Mutating a nanobody against an MpsC domain protein

The target is the Na+-translocating membrane potential-generating system MpsC domain-containing protein from Epulopiscium sp. Nele67-Bin004.

Target sequence: MKRNIKKVSKIVNELTMFLLEHQSTNIKVGVRNFDDKVVITAVAEDIEKMDIAVTNLKKSLSYPRTREIEEYCWELTGESETESGLAIVGSMVDEATIDYDETQLYVQLTRLIKK

Starting nanobody (VHH), numbered sequentially like the target: DVQLVESGGGLVQAGGSLRVSCAASGRTFGSRARGWFRQAPGKEREFVAAIDYSGDSTYYADSVKGRFTISRDSAKNTVYLQMNSLKPEDTAVYYCAAGPLIIRNGRITLNPIEYWGQGTQVTVSS

Every structure here is computed rather than measured, as is every verdict on whether a mutation strengthens, weakens or preserves binding.

1. Is the predicted effect of the binder mutation I102L on affinity enhancing, neutral or detrimental? Strongly enhancing. Both isoleucine and leucine at this CDR3 position rest against target E95, in a strand. The differences lie nearby: binder R104 now leans on E95 too, and binder G106 gains a backbone hydrogen bond with target S62. Moving the side chain's branch away from the backbone may let the loop settle better. This design becomes the reference, the best so far, on which further mutations are made and judged.

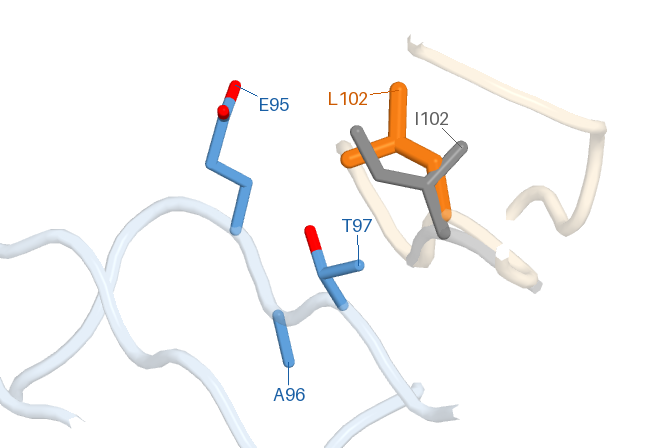
I102L beside target E95, A96 and T97, with the old side chain in gray, the new one in orange and target residues in blue. Throughout, dashed lines are the polar contacts of just the one model drawn; the text goes by what most predictions agree on, which may be fewer bonds.

2. Is this binder improved by P100V+G106Y? It appears not; predicted binding worsens. In CDR3, proline 100 touches target T97 and D99, whereas valine reaches only D99. The tyrosine keeps glycine's backbone bond to target S62 and adds contact with Y63 and P64, while binder I103 picks up target I98. These additions bring no net benefit, though neither mutation can be blamed separately. The reference stays.

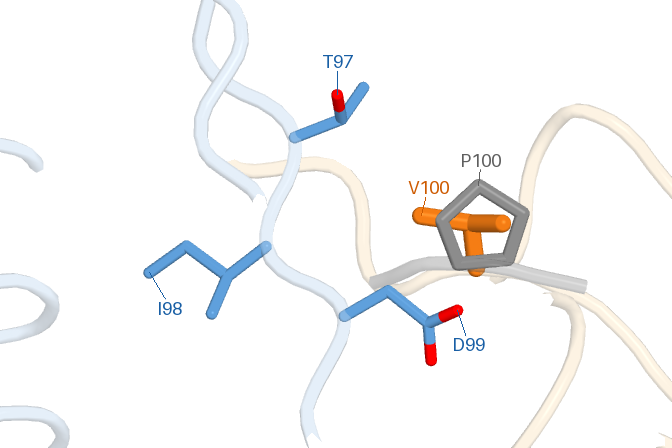
P100V with target T97, I98 and D99.

3. Does R32F+S57E+L101M weaken or strengthen the modelled grip on the target? It weakens it greatly, leaving no reliable pose. In the reference, R32 in CDR1 forms a salt bridge with target D101, S57 in CDR2 hydrogen-bonds to target K58, and L101 in CDR3 pairs its backbone with target I98. Phenylalanine can offer neither charge nor a side-chain hydrogen bond to an acidic patch, which may matter, but any of the three could be responsible. All are discarded.

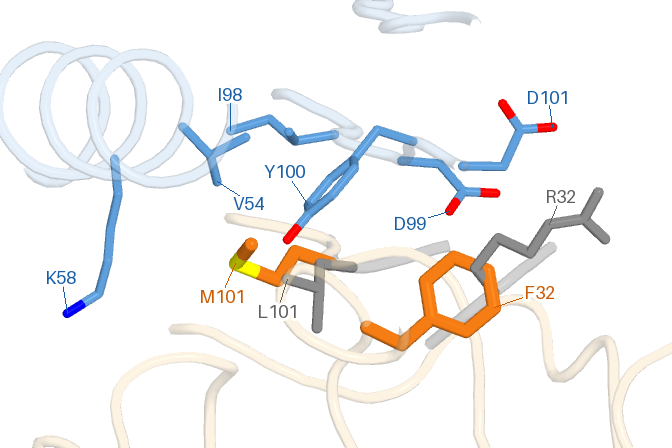
L101M and R32F near target K58, I98, D99, Y100 and D101.

4. Weaker or stronger in the prediction: the binder with Y53N+S57Q? Weaker. The CDR2 tyrosine spreads across target Y100, D101 and E102. The smaller asparagine hydrogen-bonds to target D99 and the backbone of Y100, but of those three residues it touches only Y100. Glutamine merely grazes target K58, where serine made a hydrogen bond, and binder D52 loses its bond to target Y100. The new polar contacts apparently fail to repay these losses, and the reference is unchanged.

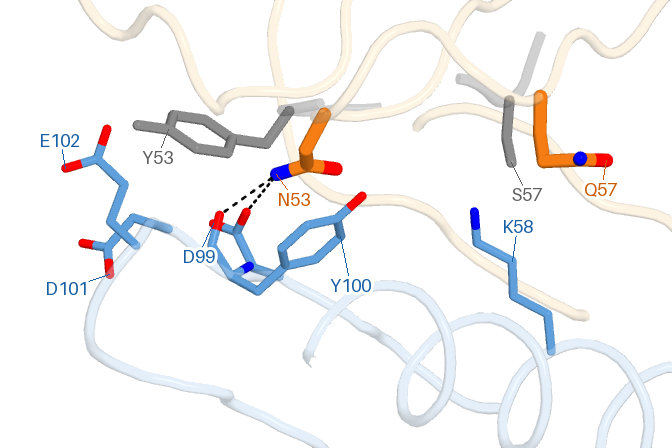
Y53N and S57Q with target K58 and D99 through E102.

5. How should the computed effect of F29M+R32H+I113S on affinity be classified? Enhancing. In CDR1, histidine 32 hydrogen-bonds to target D99, replacing an arginine that bonded to D99 through its backbone, lay against Y100 and paired with D101. Positions 29 (CDR1) and 113 (CDR3) have no lasting target contact before or after. Binder I108 takes over from I103 against target K58, and binder G106 loses its bond to S62. A compact polar ring may suit D99, but the contacts do not clearly explain the gain. All three mutations enter the reference.

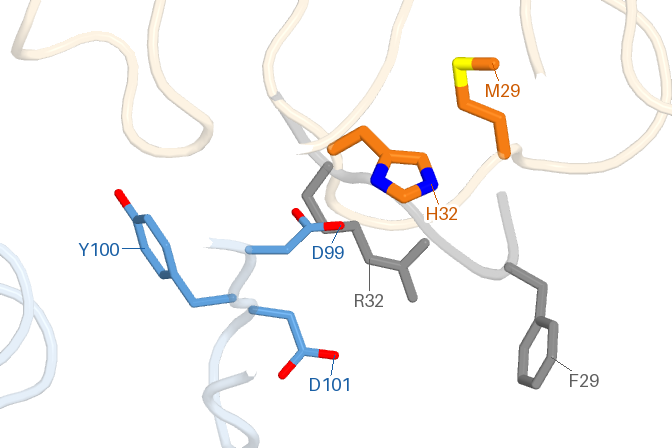
R32H and F29M beside target D99, Y100 and D101.

6. Does S31D+L101P+L102M improve the binder? It appears not; predicted binding falls sharply, and no dependable pose emerges. Binder L101 pairs its backbone with target I98, and proline, lacking an amide hydrogen, is poorly suited to such pairing. Aspartate at CDR1 position 31 would put negative charge where serine touches target D101, while methionine replaces the leucine against target E95. The first two are plausible culprits, though neither is isolated. The reference stands.

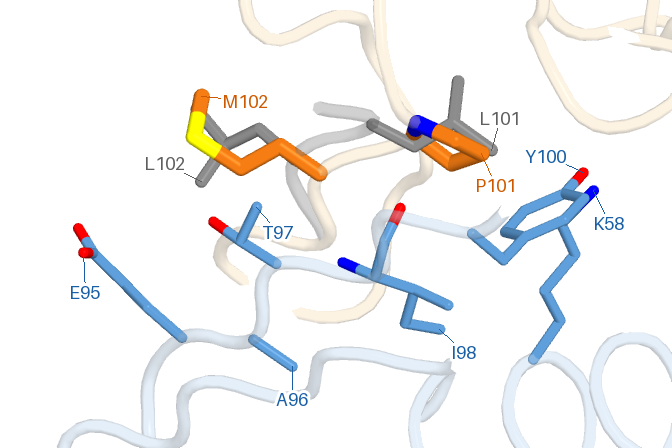
L101P and L102M along target E95 through I98, with K58 and Y100.

7. Is G99P+N111S expected to loosen or tighten the binder's hold? It loosens it severely, and the complex cannot be modelled with confidence. These CDR3 residues have little contact to lose: G99 only brushes target D99, and N111 only brushes T97. Contacts therefore do not explain the result. One possibility is that rigid proline forbids a loop shape that glycine allows. Neither mutation is kept.

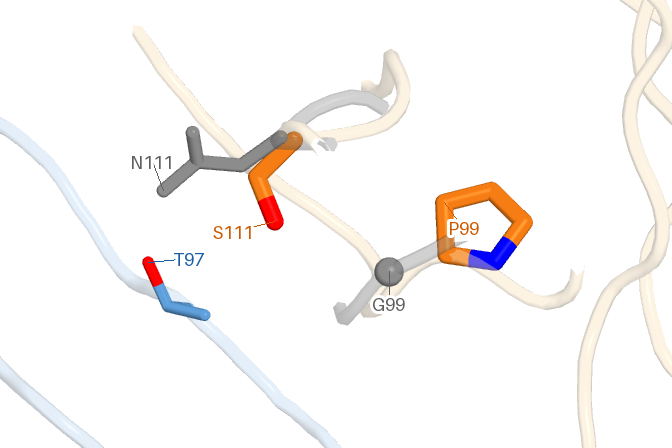
N111S and G99P near target T97.

8. Weaker or stronger, as modelled: the binder with S54T+P100F+I103R? Much weaker, with no trustworthy pose. In the reference, binder I103 nestles among target L61, S62 and I98 and pairs its backbone with A96. A charged arginine seems ill suited to this largely nonpolar site between helix and strand. However, phenylalanine also adds bulk beside target D99, and threonine replaces a CDR2 serine that skims target Y100, so the cause remains uncertain. The reference is retained.

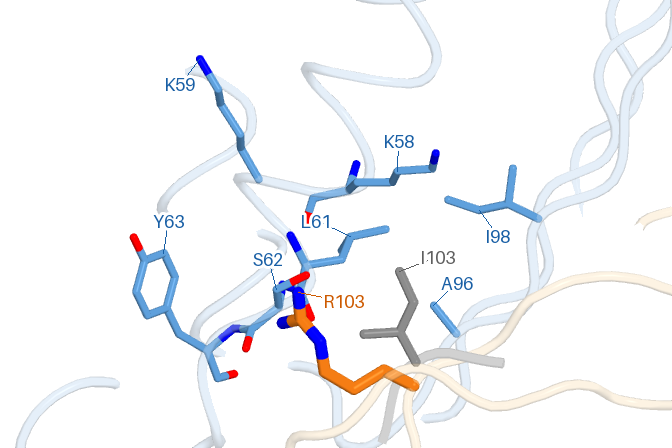
I103R laid onto the earlier design's pose, among target residues including K58, L61, S62, A96 and I98.

9. Is D52V+Y59D predicted to be enhancing, neutral or detrimental? Highly detrimental. Both CDR2 residues hold target K58 in the reference, D52 by a salt bridge and Y59 by a hydrogen bond, and D52 also bonds to target Y100. Valine scarcely reaches the lysine, and the new aspartate finds no stable partner. Binder H32 loses its bond to target D99, and Y53 slips off target Y100 and D101. New contacts from M29 and H32 apparently cannot compensate, so the pair is dropped.

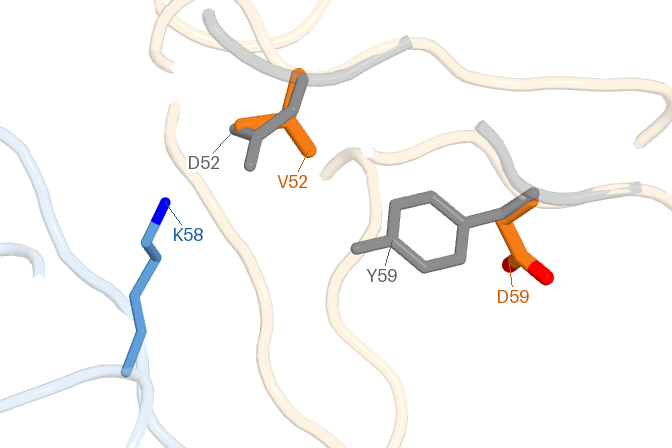
D52V and Y59D near target K58, with the old binder laid onto the new pose.

10. Is the binder improved by P100L+N111Y? It appears so, according to the prediction. Proline 100 touches only target D99 in the reference, but leucine spans target T97, I98, D99 and Y106. Tyrosine 111 lies against T97, which asparagine hardly reached. In CDR1, R27 gains a salt bridge with target E102, and M29 meets target D99 and Q104. Fuller coverage of the strands probably helps, although the two mutations cannot be credited separately. Both join the reference.

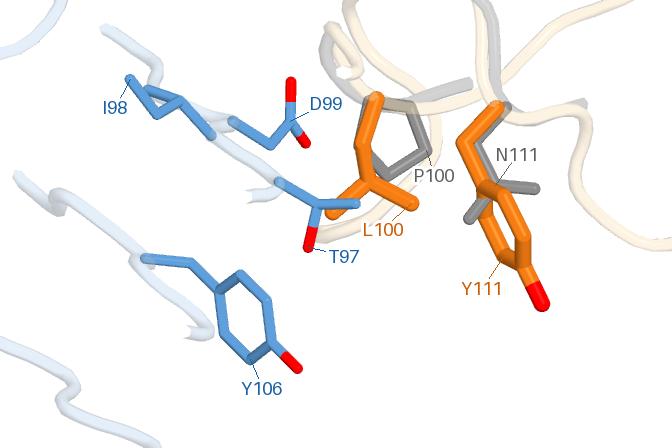
P100L and N111Y against target T97, I98, D99 and Y106.

11. Does T28H weaken or strengthen the computed grip? Neither; it is essentially unchanged. Threonine and histidine at this CDR1 position both make only glancing contact with target D99, so the larger ring seems to have little to gain or disturb. The reference keeps T28.

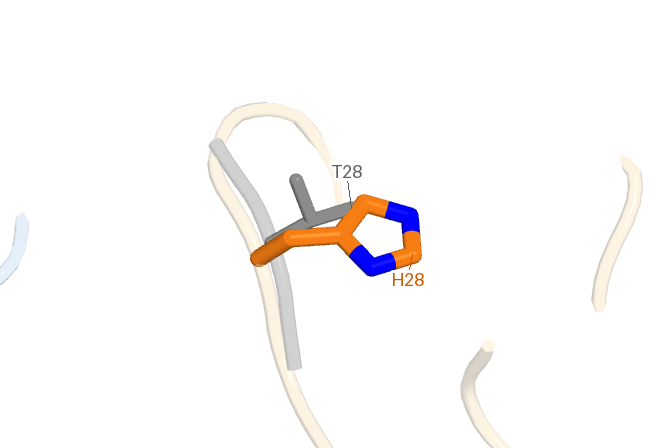
T28H, with no target residue close enough to be drawn.

12. Is the binder with H32R+G99A+R104V expected to be weaker or stronger? Far weaker, and its placement is uncertain. In the reference, H32 hydrogen-bonds to target D99 and the backbone of Y100, and also touches D101. Valine at CDR3 position 104 cannot reproduce arginine's salt bridge with target E95, and alanine may restrict the loop at binder position 99. Earlier references accommodate R32, so its return need not be the cause. None of the three is adopted.

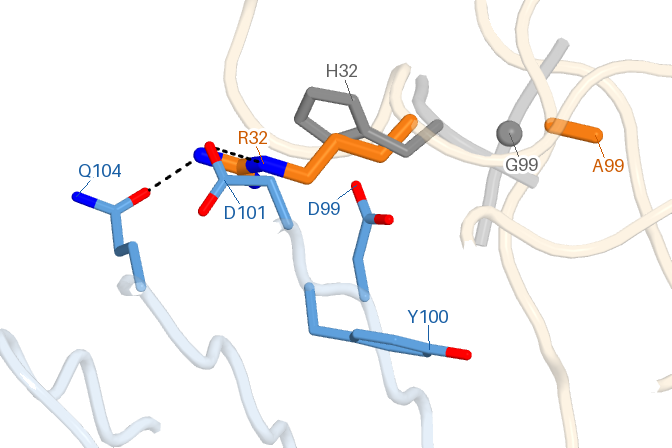
H32R and G99A beside target D99, Y100, D101 and Q104.

13. Which class fits the modelled effect of L100D: enhancing, neutral or detrimental? Severely detrimental. Of leucine's partners, target T97, I98, D99 and Y106, aspartate keeps only D99, placing two negative charges close together. Binder R27 also loses its salt bridge with target E102, and M29 leaves target D99 and Q104. This single mutation shows that position 100 matters, probably through both lost packing and repulsion. The reference keeps leucine.

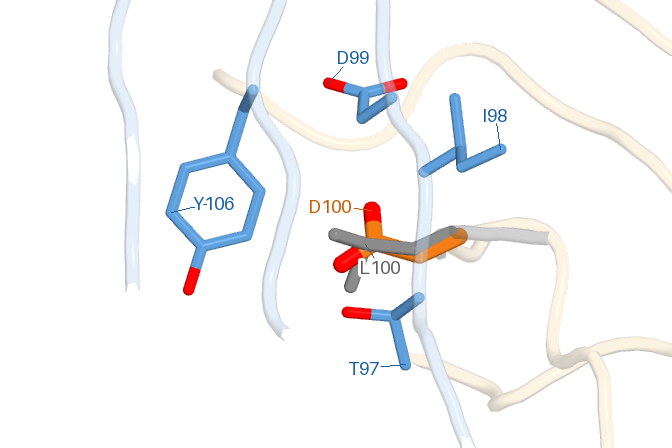
L100D with target T97, I98, D99 and Y106.

14. Does T28V make a better binder? It appears not; predicted binding hardly changes. Valine exchanges threonine's hydroxyl for a methyl group and sits just as loosely beside target D99. Together with the histidine result, this suggests a tolerant position at the rim of the interface. The reference stays as it is.

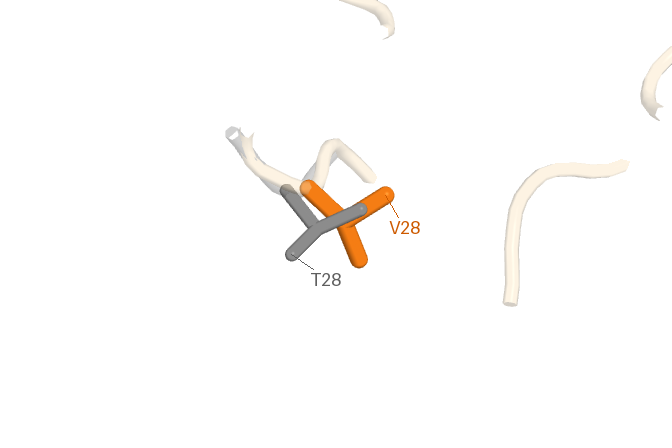
T28V, with no target residue near enough to appear.

15. Does G30D+G99S+R104W slacken or tighten the predicted grip? It slackens it greatly, and no convincing pose remains. G30 in CDR1 hydrogen-bonds through its backbone to target D99, so aspartate would bring like charges together. Tryptophan cannot preserve R104's salt bridge with target E95. As with proline and alanine, serine at binder position 99 accompanies a large loss, hinting that glycine is needed, though it is never changed alone. These mutations are set aside.

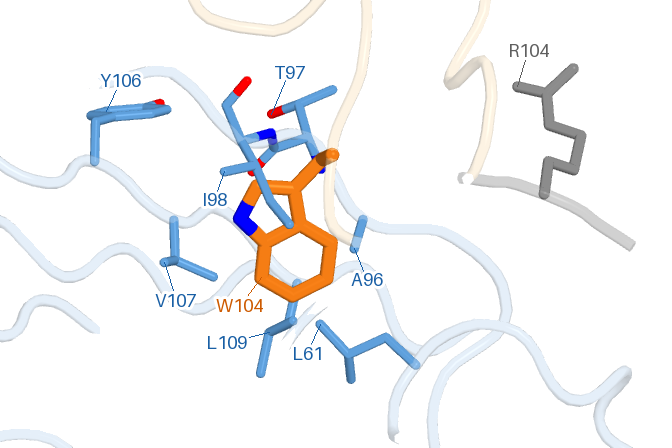
R104W laid onto the earlier design's pose, near target residues including L61, A96, T97, I98 and Y106.

16. Weaker or stronger by computation: the binder with Y59G? Neither. Glycine gives up the tyrosine's hydrogen bond to target K58. Binder S57 now rests against that lysine, while I108 leaves it and I103 leaves target S62. The tyrosine thus seems dispensable, suggesting that the loss in design 9 comes from removing D52, adding a charge at 59, or both. The reference is unchanged.

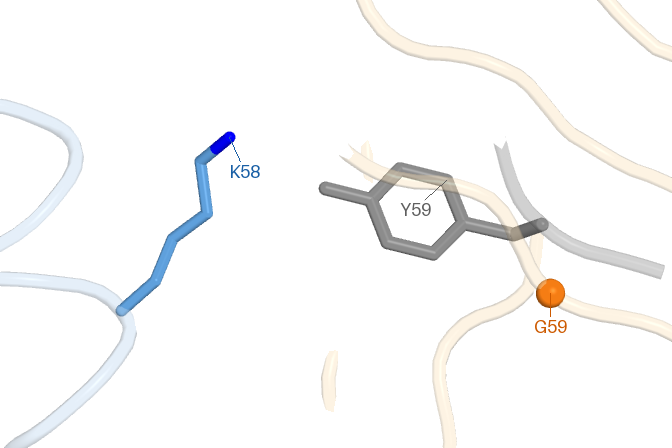
Y59G beside target K58.

The best overall is design 10, which carries F29M+R32H+P100L+I102L+N111Y+I113S and is predicted to bind far better than the starting nanobody, with a confidently modelled interface.

Final sequence: DVQLVESGGGLVQAGGSLRVSCAASGRTMGSHARGWFRQAPGKEREFVAAIDYSGDSTYYADSVKGRFTISRDSAKNTVYLQMNSLKPEDTAVYYCAAGLLLIRNGRITLYPSEYWGQGTQVTVSS

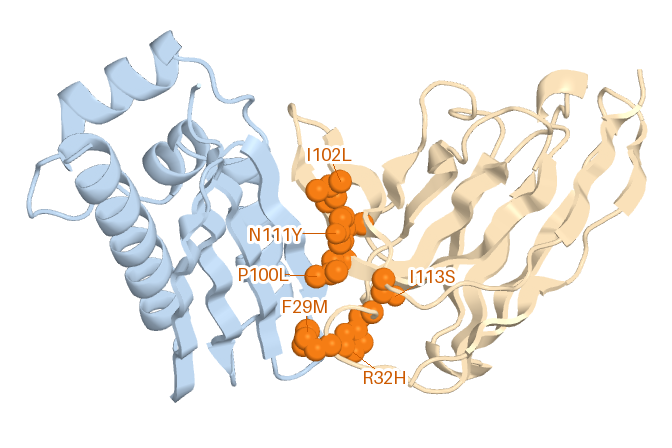
The whole final complex, with the target in pale blue, the binder in pale orange and side chains that differ from the start as orange spheres.

The predictions favor a CDR3 that runs along the target's E95 to D99 strand, with binder L101 and I103 pairing their backbones with target I98 and A96. Single mutations support leucine over isoleucine at binder position 102 and leucine over aspartate at 100. Evidence from contacts and combined mutations also favors nonpolar I103 against the target helix, positive R104 opposite target E95, Y111 over target T97, and glycine at binder position 99.

In the other loops, the predictions favor an acidic D52 facing target K58, a small hydrogen-bonding S57 beside it, and aromatic Y53 across target Y100 to E102. CDR1 meets the acidic stretch from target D99 to E102 with hydrogen bonds from G30, S31 and H32, packing from M29 and a salt bridge from R27. Binder positions 28 and 59 have some freedom. The predictions argue most clearly against negative charge near target D99 and, more tentatively, against proline at binder 99 or 101, charge at 103, and losing the salt bridges to target K58 and E95.